# Binding the helical face of a Streptomyces HEAT repeat protein

A cysteine, set among small side chains between a histidine and a run of acidic residues, marked the middle of the site on the target, a HEAT repeat domain-containing protein from Streptomyces. The starting design was a helical minibinder of 85 residues. No binding was measured here, and every structure and outcome was computed.

Target sequence: MRAVERLVTIALSDESHPVRESALHATCAAATHHELPYRVVEPLAVAADDFEPVLLDYVLGILAATHDPAALPVVERFLRHPHPEVRRVAAEEVRELRRSRESARPTAGGSPDVRRICSA

Starting binder: GNFDKLKKLAKELVKLRDLLDAGKAKDPKKTVKKMEKLLKKMQKILAVKEKKIKPGDLAYQREVHAFSMVAFKIIRFLKLYKKNN

Folding the sequences together gives this model.
């Protein structure tokens, strides 16, 4: 976790745009090995509105990869972003979070069909 | 650099992901194994290209990282798919 915390700090504060982008990419790579806790990447969520469109693909992807319900309202704000590529990415990541939410929820009504239809 | 092989791998992976996601794969277990093989090839190519990123070559870096994001999203999808199935 310390390495990821350093990468998040670099992504938020480094003067060099390519270094910030590489830090976000490396954070995505870390997320492929472990599901990162939302708290570790939460500073990206707090600063999400400050990222340019090319970096938002990484940021929204990192937040969605936590599979934490707290990420959903953050990513949903970008469904109405002025930039069309940001809207497309946000829709993709909302689907990821909803897919994760459905598989994690205990179903009181027992609706396996919802899981097969919605999460597959 | 030449990105033709990465483009081909990415297209095939996205196609297979969409089949699994829609429930239309004829043999989902075999489809997952095929995706894992393609991901390994893609990750190997990406690792080589990542080492060749030169300072200041933002266009090259962005293209390498765009394909890395495809791999990231496929890996993430497969982990969740296996958990659910």
């Amino acid at each position: 976790m310390r390495a990821v915390e350093r990468l998040v700090t670099i992504a938020l504060s480094d003067e060099s745009h390519p270094v910030r982008e590489s830090a976000l990419h490396a954070t995505c790579a870390a997320a492929t090995h472990h599901e990162l806790p939302y708290r570790v990447v939460e500073p990206l969520a707090v600063a999400a509105d400050d990222f340019e469109p090319v970096l938002l693909d990484y940021v929204l992807g990192i937040l969605a990869a936590t599979h934490d319900p707290a990420a959903l309202p953050v990513v949903e704000r970008f469904l109405r972003h002025p930039h069309p590529e940001v809207r497309r990415v946000a829709a993709e990541e909302v689907r990821e979070l909803r897919r994760s939410r459905e598989s994690a929820r205990p179903t009181a009504g027992g609706s396996p069909d919802v899981r097969r239809i919605c999460s597959a | 650099g030449n990105f033709d092989k990465l483009k081909k791998l990415a297209k095939e992976l996205v196609k297979l992901r969409d089949l699994l996601d829609a429930g239309k794969a004829k043999d989902p277990k075999k489809t997952v194994k095929k995706m894992e093989k393609l991901l390994k090839k893609m990750q190997k190519i990406l690792a080589v290209k990542e080492k060749k990123i030169k300072p200041g070559d933002l266009a090259y870096q962005r293209e390498v990282h765009a394909f890395s994001m495809v791999a990231f999203k496929i890996i993430r999808f497969l982990k969740l798919y296996k958990k659910n199935n």

The binder's third helix ran along the site from target P18 to target S103, placing binder M69 and F72 against the cysteine, C28. Binder K73 and R76 met the acidic residues, while R17 and D21 reached from the first helix to target E92 and R99. Each variant was built on the best design so far, the current lead, and compared with it.

## The rim of the interface

The first variant, D to Q at position 21 with K to G at position 79, was predicted to destabilize the complex. Binder D21 had formed a salt bridge with target R99, which the neutral glutamine only grazed. Glycine removed the hydrogen bond from binder K79 to the backbone of target T32, and the pose shifted. Either loss could have mattered, as could glycine's poor fit in a helix.

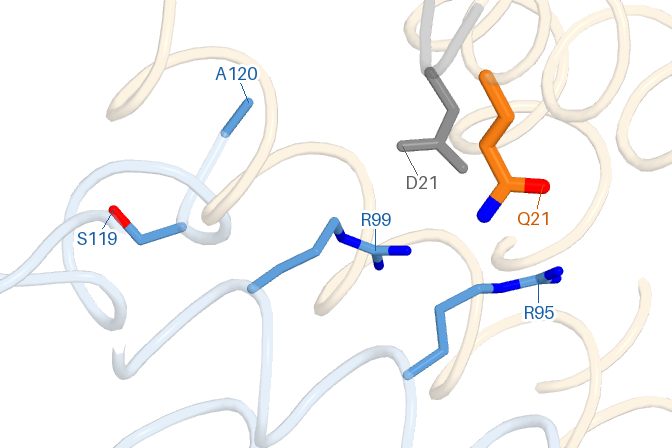
D to Q at position 21, with the old side chain gray, the new one orange, and target residues including R95 and R99 blue. Here and below, any dashes link polar atoms that lie close in one sampled model; the description keeps to bonds found in a majority of the models.

Pairing E to H at position 50 with Q to W at position 61 was computed to be unfavorable. Position 50, in the second helix, hardly reached target H25 in either form. Binder Q61 had hydrogen-bonded to target S22 and the backbone of P18, whereas tryptophan simply lay against target E21 and S22. The salt bridge from binder R17 also disappeared, so the new packing perhaps failed to repay the polar losses.

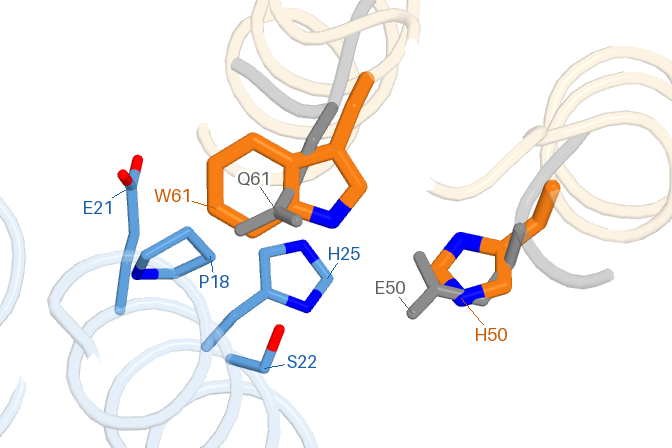
Q to W at position 61 and E to H at position 50, with target P18, E21, S22 and H25.

I to A at position 75 with F to E at position 77 was predicted to destabilize the complex greatly. Alanine gave up most of the isoleucine's contact with target T32. Glutamate made a salt bridge with target R99, where phenylalanine had packed, and binder R17 lost its bridge to target E92. An added charge pair was apparently a poor exchange for nonpolar contact.

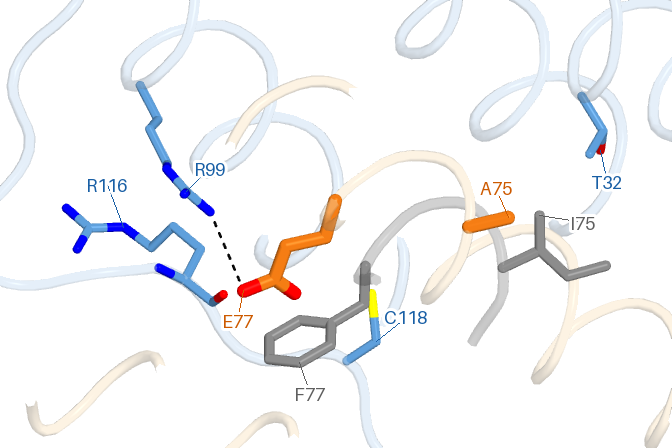
F to E at position 77 and I to A at position 75, near target T32 and R99.

## The central patch and its acidic neighbors

The variant carrying H to Q at position 65 and F to S at position 72 was computed to be highly unfavorable. Binder H65 had rested on target H25, and binder F72 had covered target C28, A31, T32, G61 and A65. No reliable pose emerged, so new contacts could not be read. A small polar serine probably could not cover that largely nonpolar patch, though both edits may have contributed.

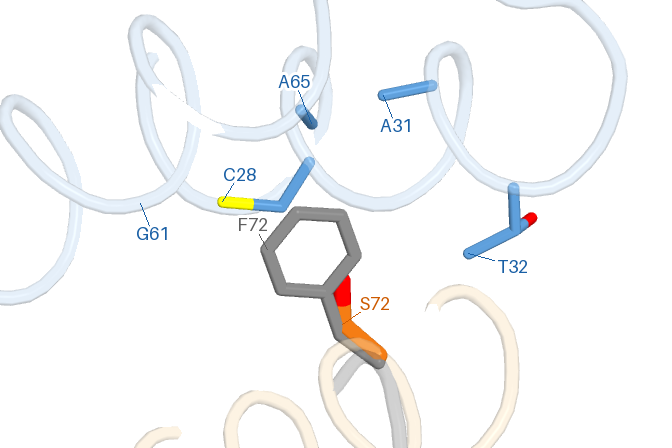
F to S at position 72, laid onto the earlier design's pose, with target C28, A31, T32, G61 and A65.

R to N at position 62 with R to K at position 76 left predicted stability about the same. Asparagine abandoned the salt bridges to target E21 and E52 and the packing on V54. Lysine preserved most of what binder R76 had done, including the hydrogen bond to the backbone of target G61 and the bridge to E93, though not the bridge to E96. The charge pairs at position 62 therefore seemed dispensable. Neither edit was kept.

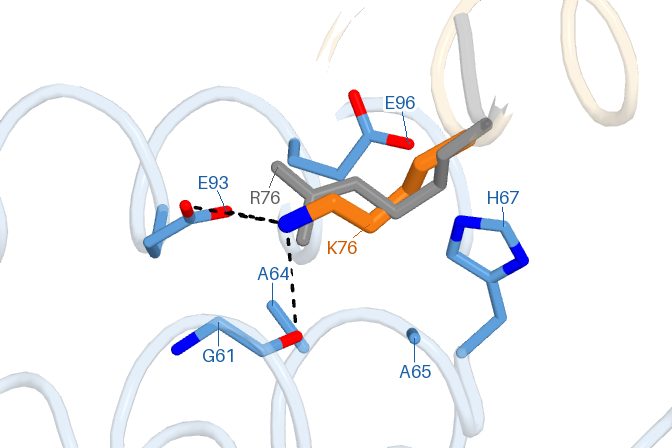
R to K at position 76, among target G61, A65, E93 and E96.

Combining K to E at position 7 with F to L at position 72 was predicted to destabilize the complex severely. Position 7, in the first helix, had no lasting contact before or after. Leucine still touched target A31, T32 and A65 but missed C28 and G61, and the binder took a different pose. This suggested that the patch needed a broad ring as well as hydrophobicity.

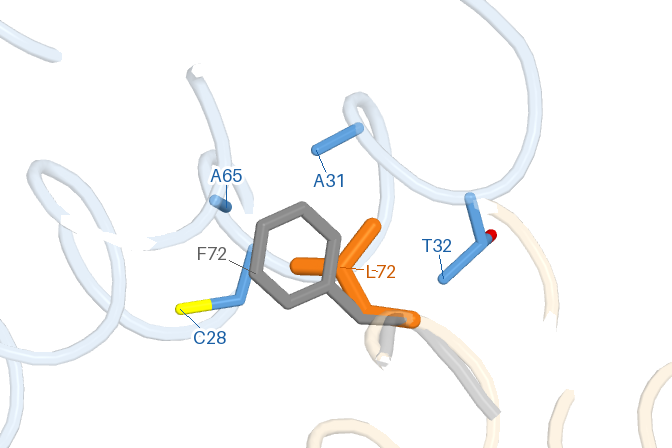
F to L at position 72, with the old binder laid onto the new pose beside target C28, A31, T32 and A65.

L to W at position 58 together with K to R at position 73 was predicted to stabilize the complex, and this variant became the current lead. Tryptophan sat on target P18, as leucine had. Arginine kept the salt bridges to target D57 and E93, gave up the one to E92, and added packing on E93 and a hydrogen bond to the backbone of D57. Its flat guanidinium group, with several hydrogen bond donors, plausibly suited this acidic cluster, although the variant did not separate the two edits.

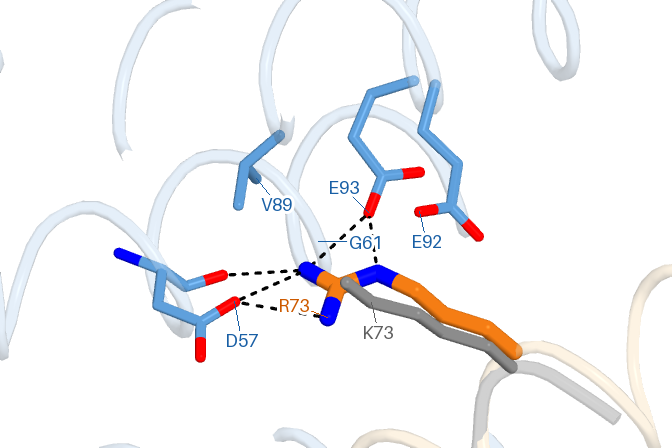
K to R at position 73, facing target D57, E92 and E93.

## The first helix and the ends of the third

R to Y at position 17 with L to Q at position 80 was computed to be strongly unfavorable. Tyrosine replaced the salt bridge to target E92 with hydrogen bonds to E92 and R99. Binder L80 had lain on target R99 and S100, but glutamine touched target H67 in a shifted pose. Losing either the charge pair or the nonpolar cover may have unsettled this end of the interface.

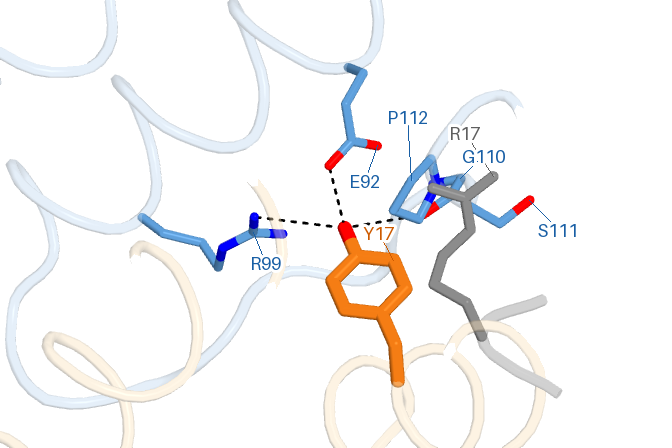
R to Y at position 17, near target E92 and R99.

The next variant, L to F at position 20 with W to A at position 58, was computed to be roughly neutral and was not carried forward. Position 20 stayed clear of the target, and alanine lost contact with target P18. The pose shifted, moving binder F72 from target A31, G61 and A65 toward H25. Because removing the tryptophan appeared to cost little, binder R73 was the likelier source of the earlier gain.

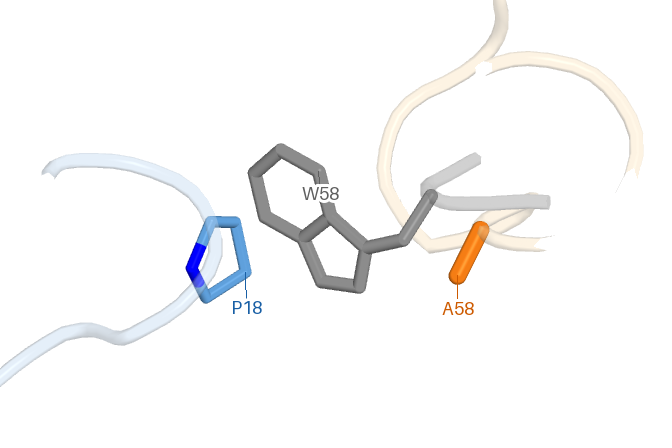
W to A at position 58, opposite target P18.

## The charged flank

H to R at position 65 with R to K at position 73 was predicted to destabilize the complex. Binder R65 kept contact with target H25 and gained a hydrogen bond to S22. Binder K73 bridged target D57, E92 and E93, but lacked the arginine's packing and backbone hydrogen bond. Pairing with more carboxylates thus seemed no substitute for a close fit, though position 65 may have shared the cost.

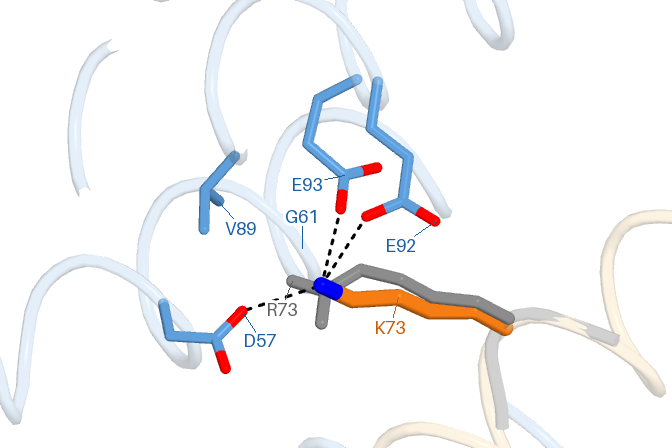
R to K at position 73, with target D57, E92 and E93.

D to E at position 21, combined with R to K at position 73, was computed to be unfavorable. In the current lead, binder D21 bridged both target R95 and R99, while the longer glutamate held only R99. Lysine again lost the packing and backbone bond, and binder F72 slid toward target H25. The return to lysine might alone have explained the result, leaving the glutamate's effect uncertain.

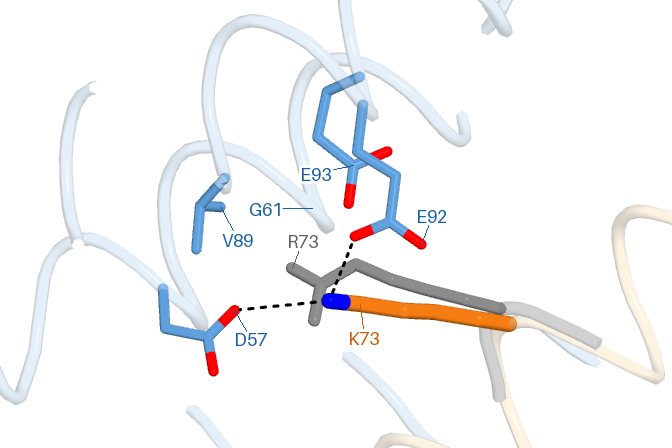
R to K at position 73, surrounded by target D57, G61, V89, E92 and E93.

Changing D to I at position 21 and Y to M at position 81 was predicted to destabilize the complex by a wide margin. Isoleucine could not pair with target R95 and R99, and it met target C118 as the pose shifted. Binder Y81 had made no persistent contact, and methionine only brushed target V114 and I117. Leaving those arginines without their acidic partner was the likelier problem.

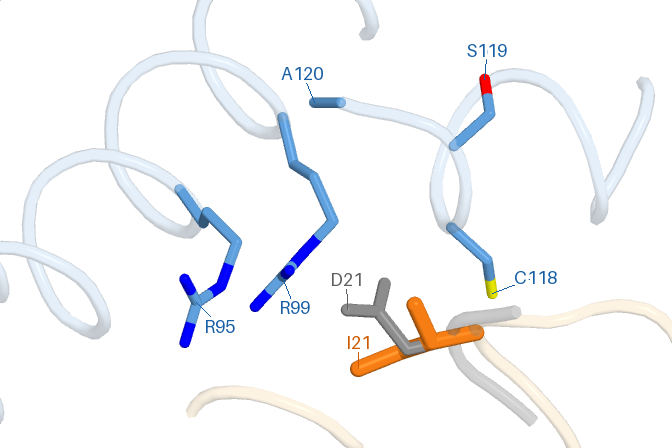
D to I at position 21, with target R95, R99 and C118.

## Around target H25 and T32

H to W at position 65 with F to Y at position 72 was computed to be favorable, and both edits joined W58 and R73 in the current lead. Where histidine had touched only target H25, the larger indole spread across E21, S22 and H25. Tyrosine left target A31, G61 and A65, lay on H25, C28, A29 and T32, and hydrogen-bonded to H25. Elsewhere, binder D18 gained a salt bridge to target R95, while binder R73 and R76 lost their bonds to the target backbone. Enclosing the target histidine with two large rings may have outweighed those losses, but neither edit could be credited alone.

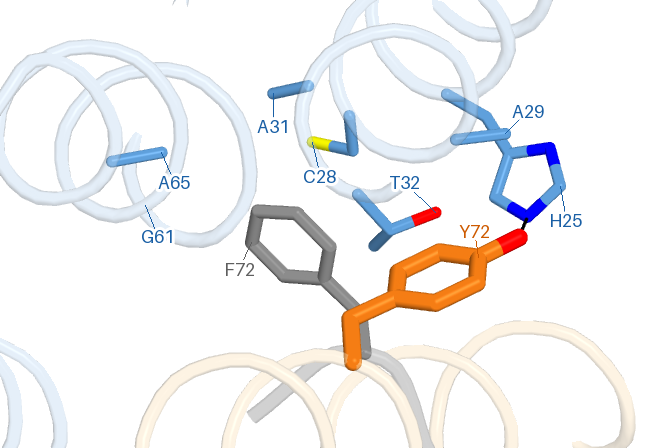
F to Y at position 72, with target residues including H25, C28, A29 and T32.

W to T at position 65 with R to H at position 76 was predicted to destabilize the complex greatly. The variant could not be placed on the target with confidence, so only the old contacts offered clues. Threonine was presumably too small to span target E21, S22 and H25. Histidine, short and mostly uncharged, was unlikely to maintain the salt bridges from binder R76 to target E93 and E96.

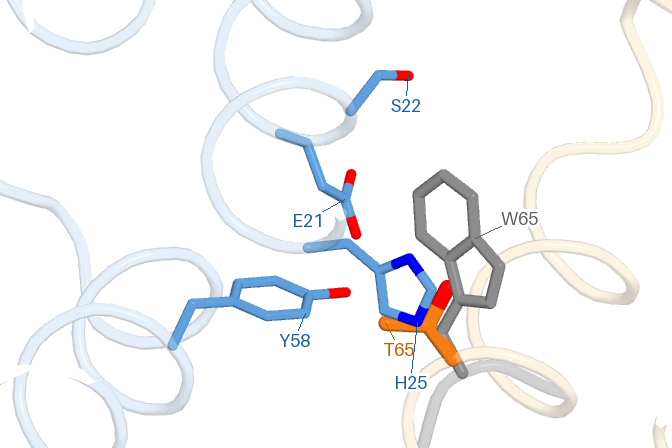
W to T at position 65, laid onto the earlier design's pose, with target E21, S22, H25 and Y58.

The pair W to R at position 65 and Y to F at position 72 was computed to be unfavorable. Arginine hydrogen-bonded to target S22 but no longer covered E21. Lacking the hydroxyl, phenylalanine lost the bond to target H25 and settled back toward G61 and A65. Binder R73 and R76 recovered their backbone hydrogen bonds, which apparently did not make up for the reduced contact around the histidine.

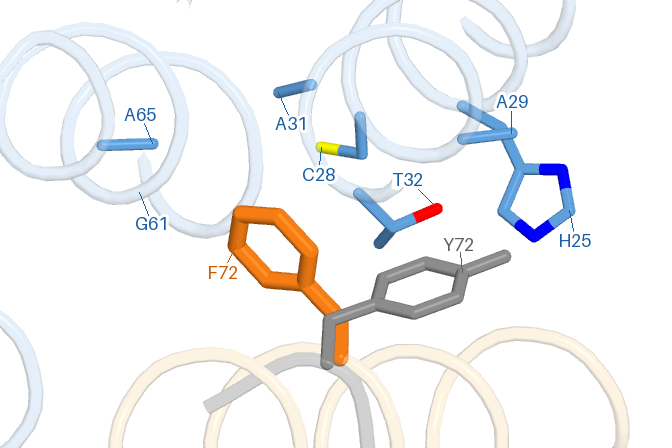
Y to F at position 72, with target H25, C28, T32, G61 and A65.

With W to E at position 58 and W to F at position 65, predicted stability was essentially unchanged, and the current lead stayed in place. Glutamate still leaned on target P18. Phenylalanine covered target E21, S22 and H25 and also reached Y58, while binder Q61 gained hydrogen bonds to target E21 and the backbone of P18. A hydrophobic aromatic ring seemed sufficient at position 65, and position 58 again looked tolerant.

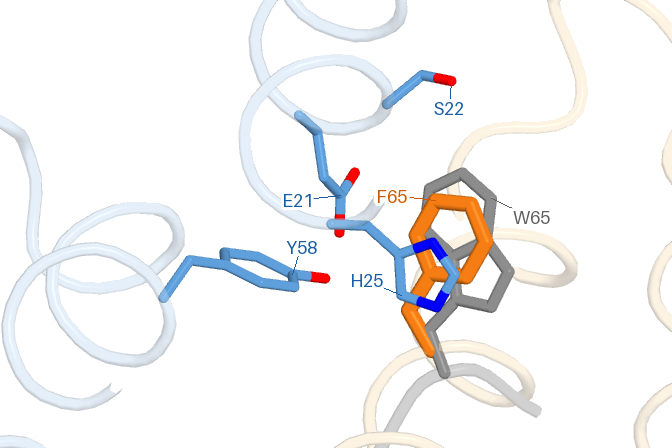
W to F at position 65, against target E21, S22, H25 and Y58.

M to L at position 69 with Y to Q at position 72 was computed to be highly unfavorable. Binder M69 had fitted against target C28 and Y58, next to the tyrosine, and the variant gave no dependable pose. The branched leucine may have contributed, but the result matched the other variants that removed the ring from position 72.

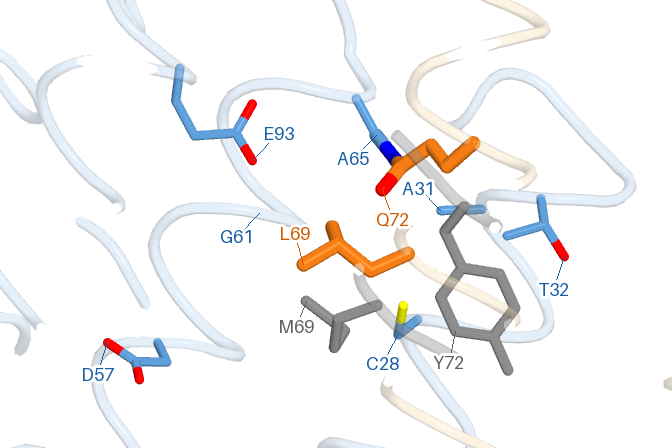
Y to Q at position 72 and M to L at position 69, with target residues including C28, T32 and D57.

Introducing W to R at position 65 and R to K at position 73 was predicted to destabilize the complex. Binder R65 again traded packing on target E21 for a hydrogen bond to S22. Lysine bridged target D57 and E92 but lost E93, and binder D18 and D21 both released target R95. The cost may therefore have been spread over several parts of the interface.

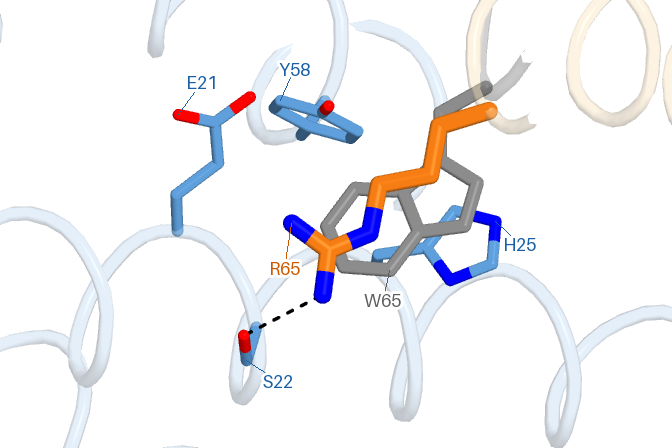
W to R at position 65, beside target E21, S22, H25 and Y58.

D to E at position 21 with I to Q at position 75 was computed to be strongly unfavorable. Glutamate retained the bridges to target R95 and R99, but glutamine scarcely reached target T32, where isoleucine had packed. Binder Y72 also lost its packing on target H25, and binder D18 its salt bridge. Glutamate had accompanied a smaller loss earlier, and alanine at position 75 a large one, so removing the isoleucine was the more probable cause.

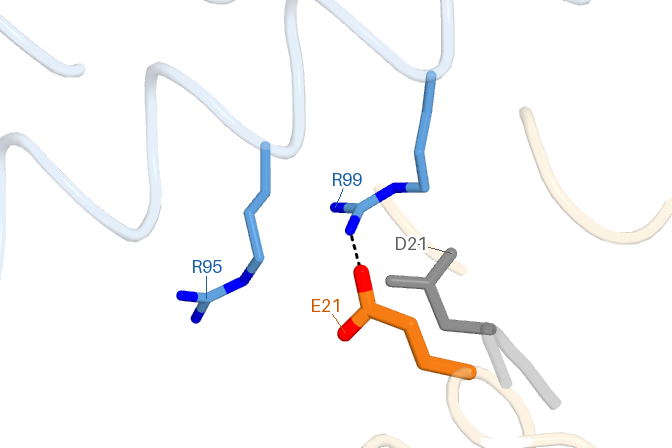
D to E at position 21, with target R95 and R99.

## The whole interface

The best design overall was the variant that introduced W65 and Y72, which also carried W58 and R73. Together, these four edits were predicted to stabilize the complex greatly relative to the start, and the modelled interface was a confident one.

Final binder: GNFDKLKKLAKELVKLRDLLDAGKAKDPKKTVKKMEKLLKKMQKILAVKEKKIKPGDWAYQREVWAFSMVAYRIIRFLKLYKKNN

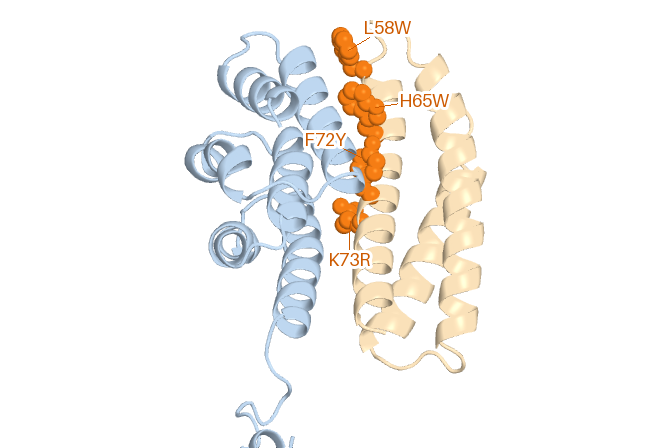
The final complex, with the target pale blue, the binder pale orange, and side chains that differ from the start as orange spheres.

Because edits always came in pairs, the preferences of individual positions remained inferences. The predictions favored an aromatic center on the binder's third helix: tryptophan or phenylalanine at position 65 over target E21, S22 and H25, and a ring at position 72 over target C28, preferably a tyrosine able to bond to H25. Beside that center they favored isoleucine at position 75 against target T32, arginine at position 73 between target D57 and E93, and a long positive side chain at position 76.

At the edge, the favored designs kept an acid at position 21 facing target R95 and R99, and retained binder R17 and the nonpolar F77 and L80. Positions 58 and 62 appeared to allow considerable freedom. The predictions argued against removing the ring at position 72, putting arginine or a small polar residue at 65, returning to lysine at 73, neutralizing position 21, or exchanging the nonpolar contacts with target T32 and R99 for small or polar side chains.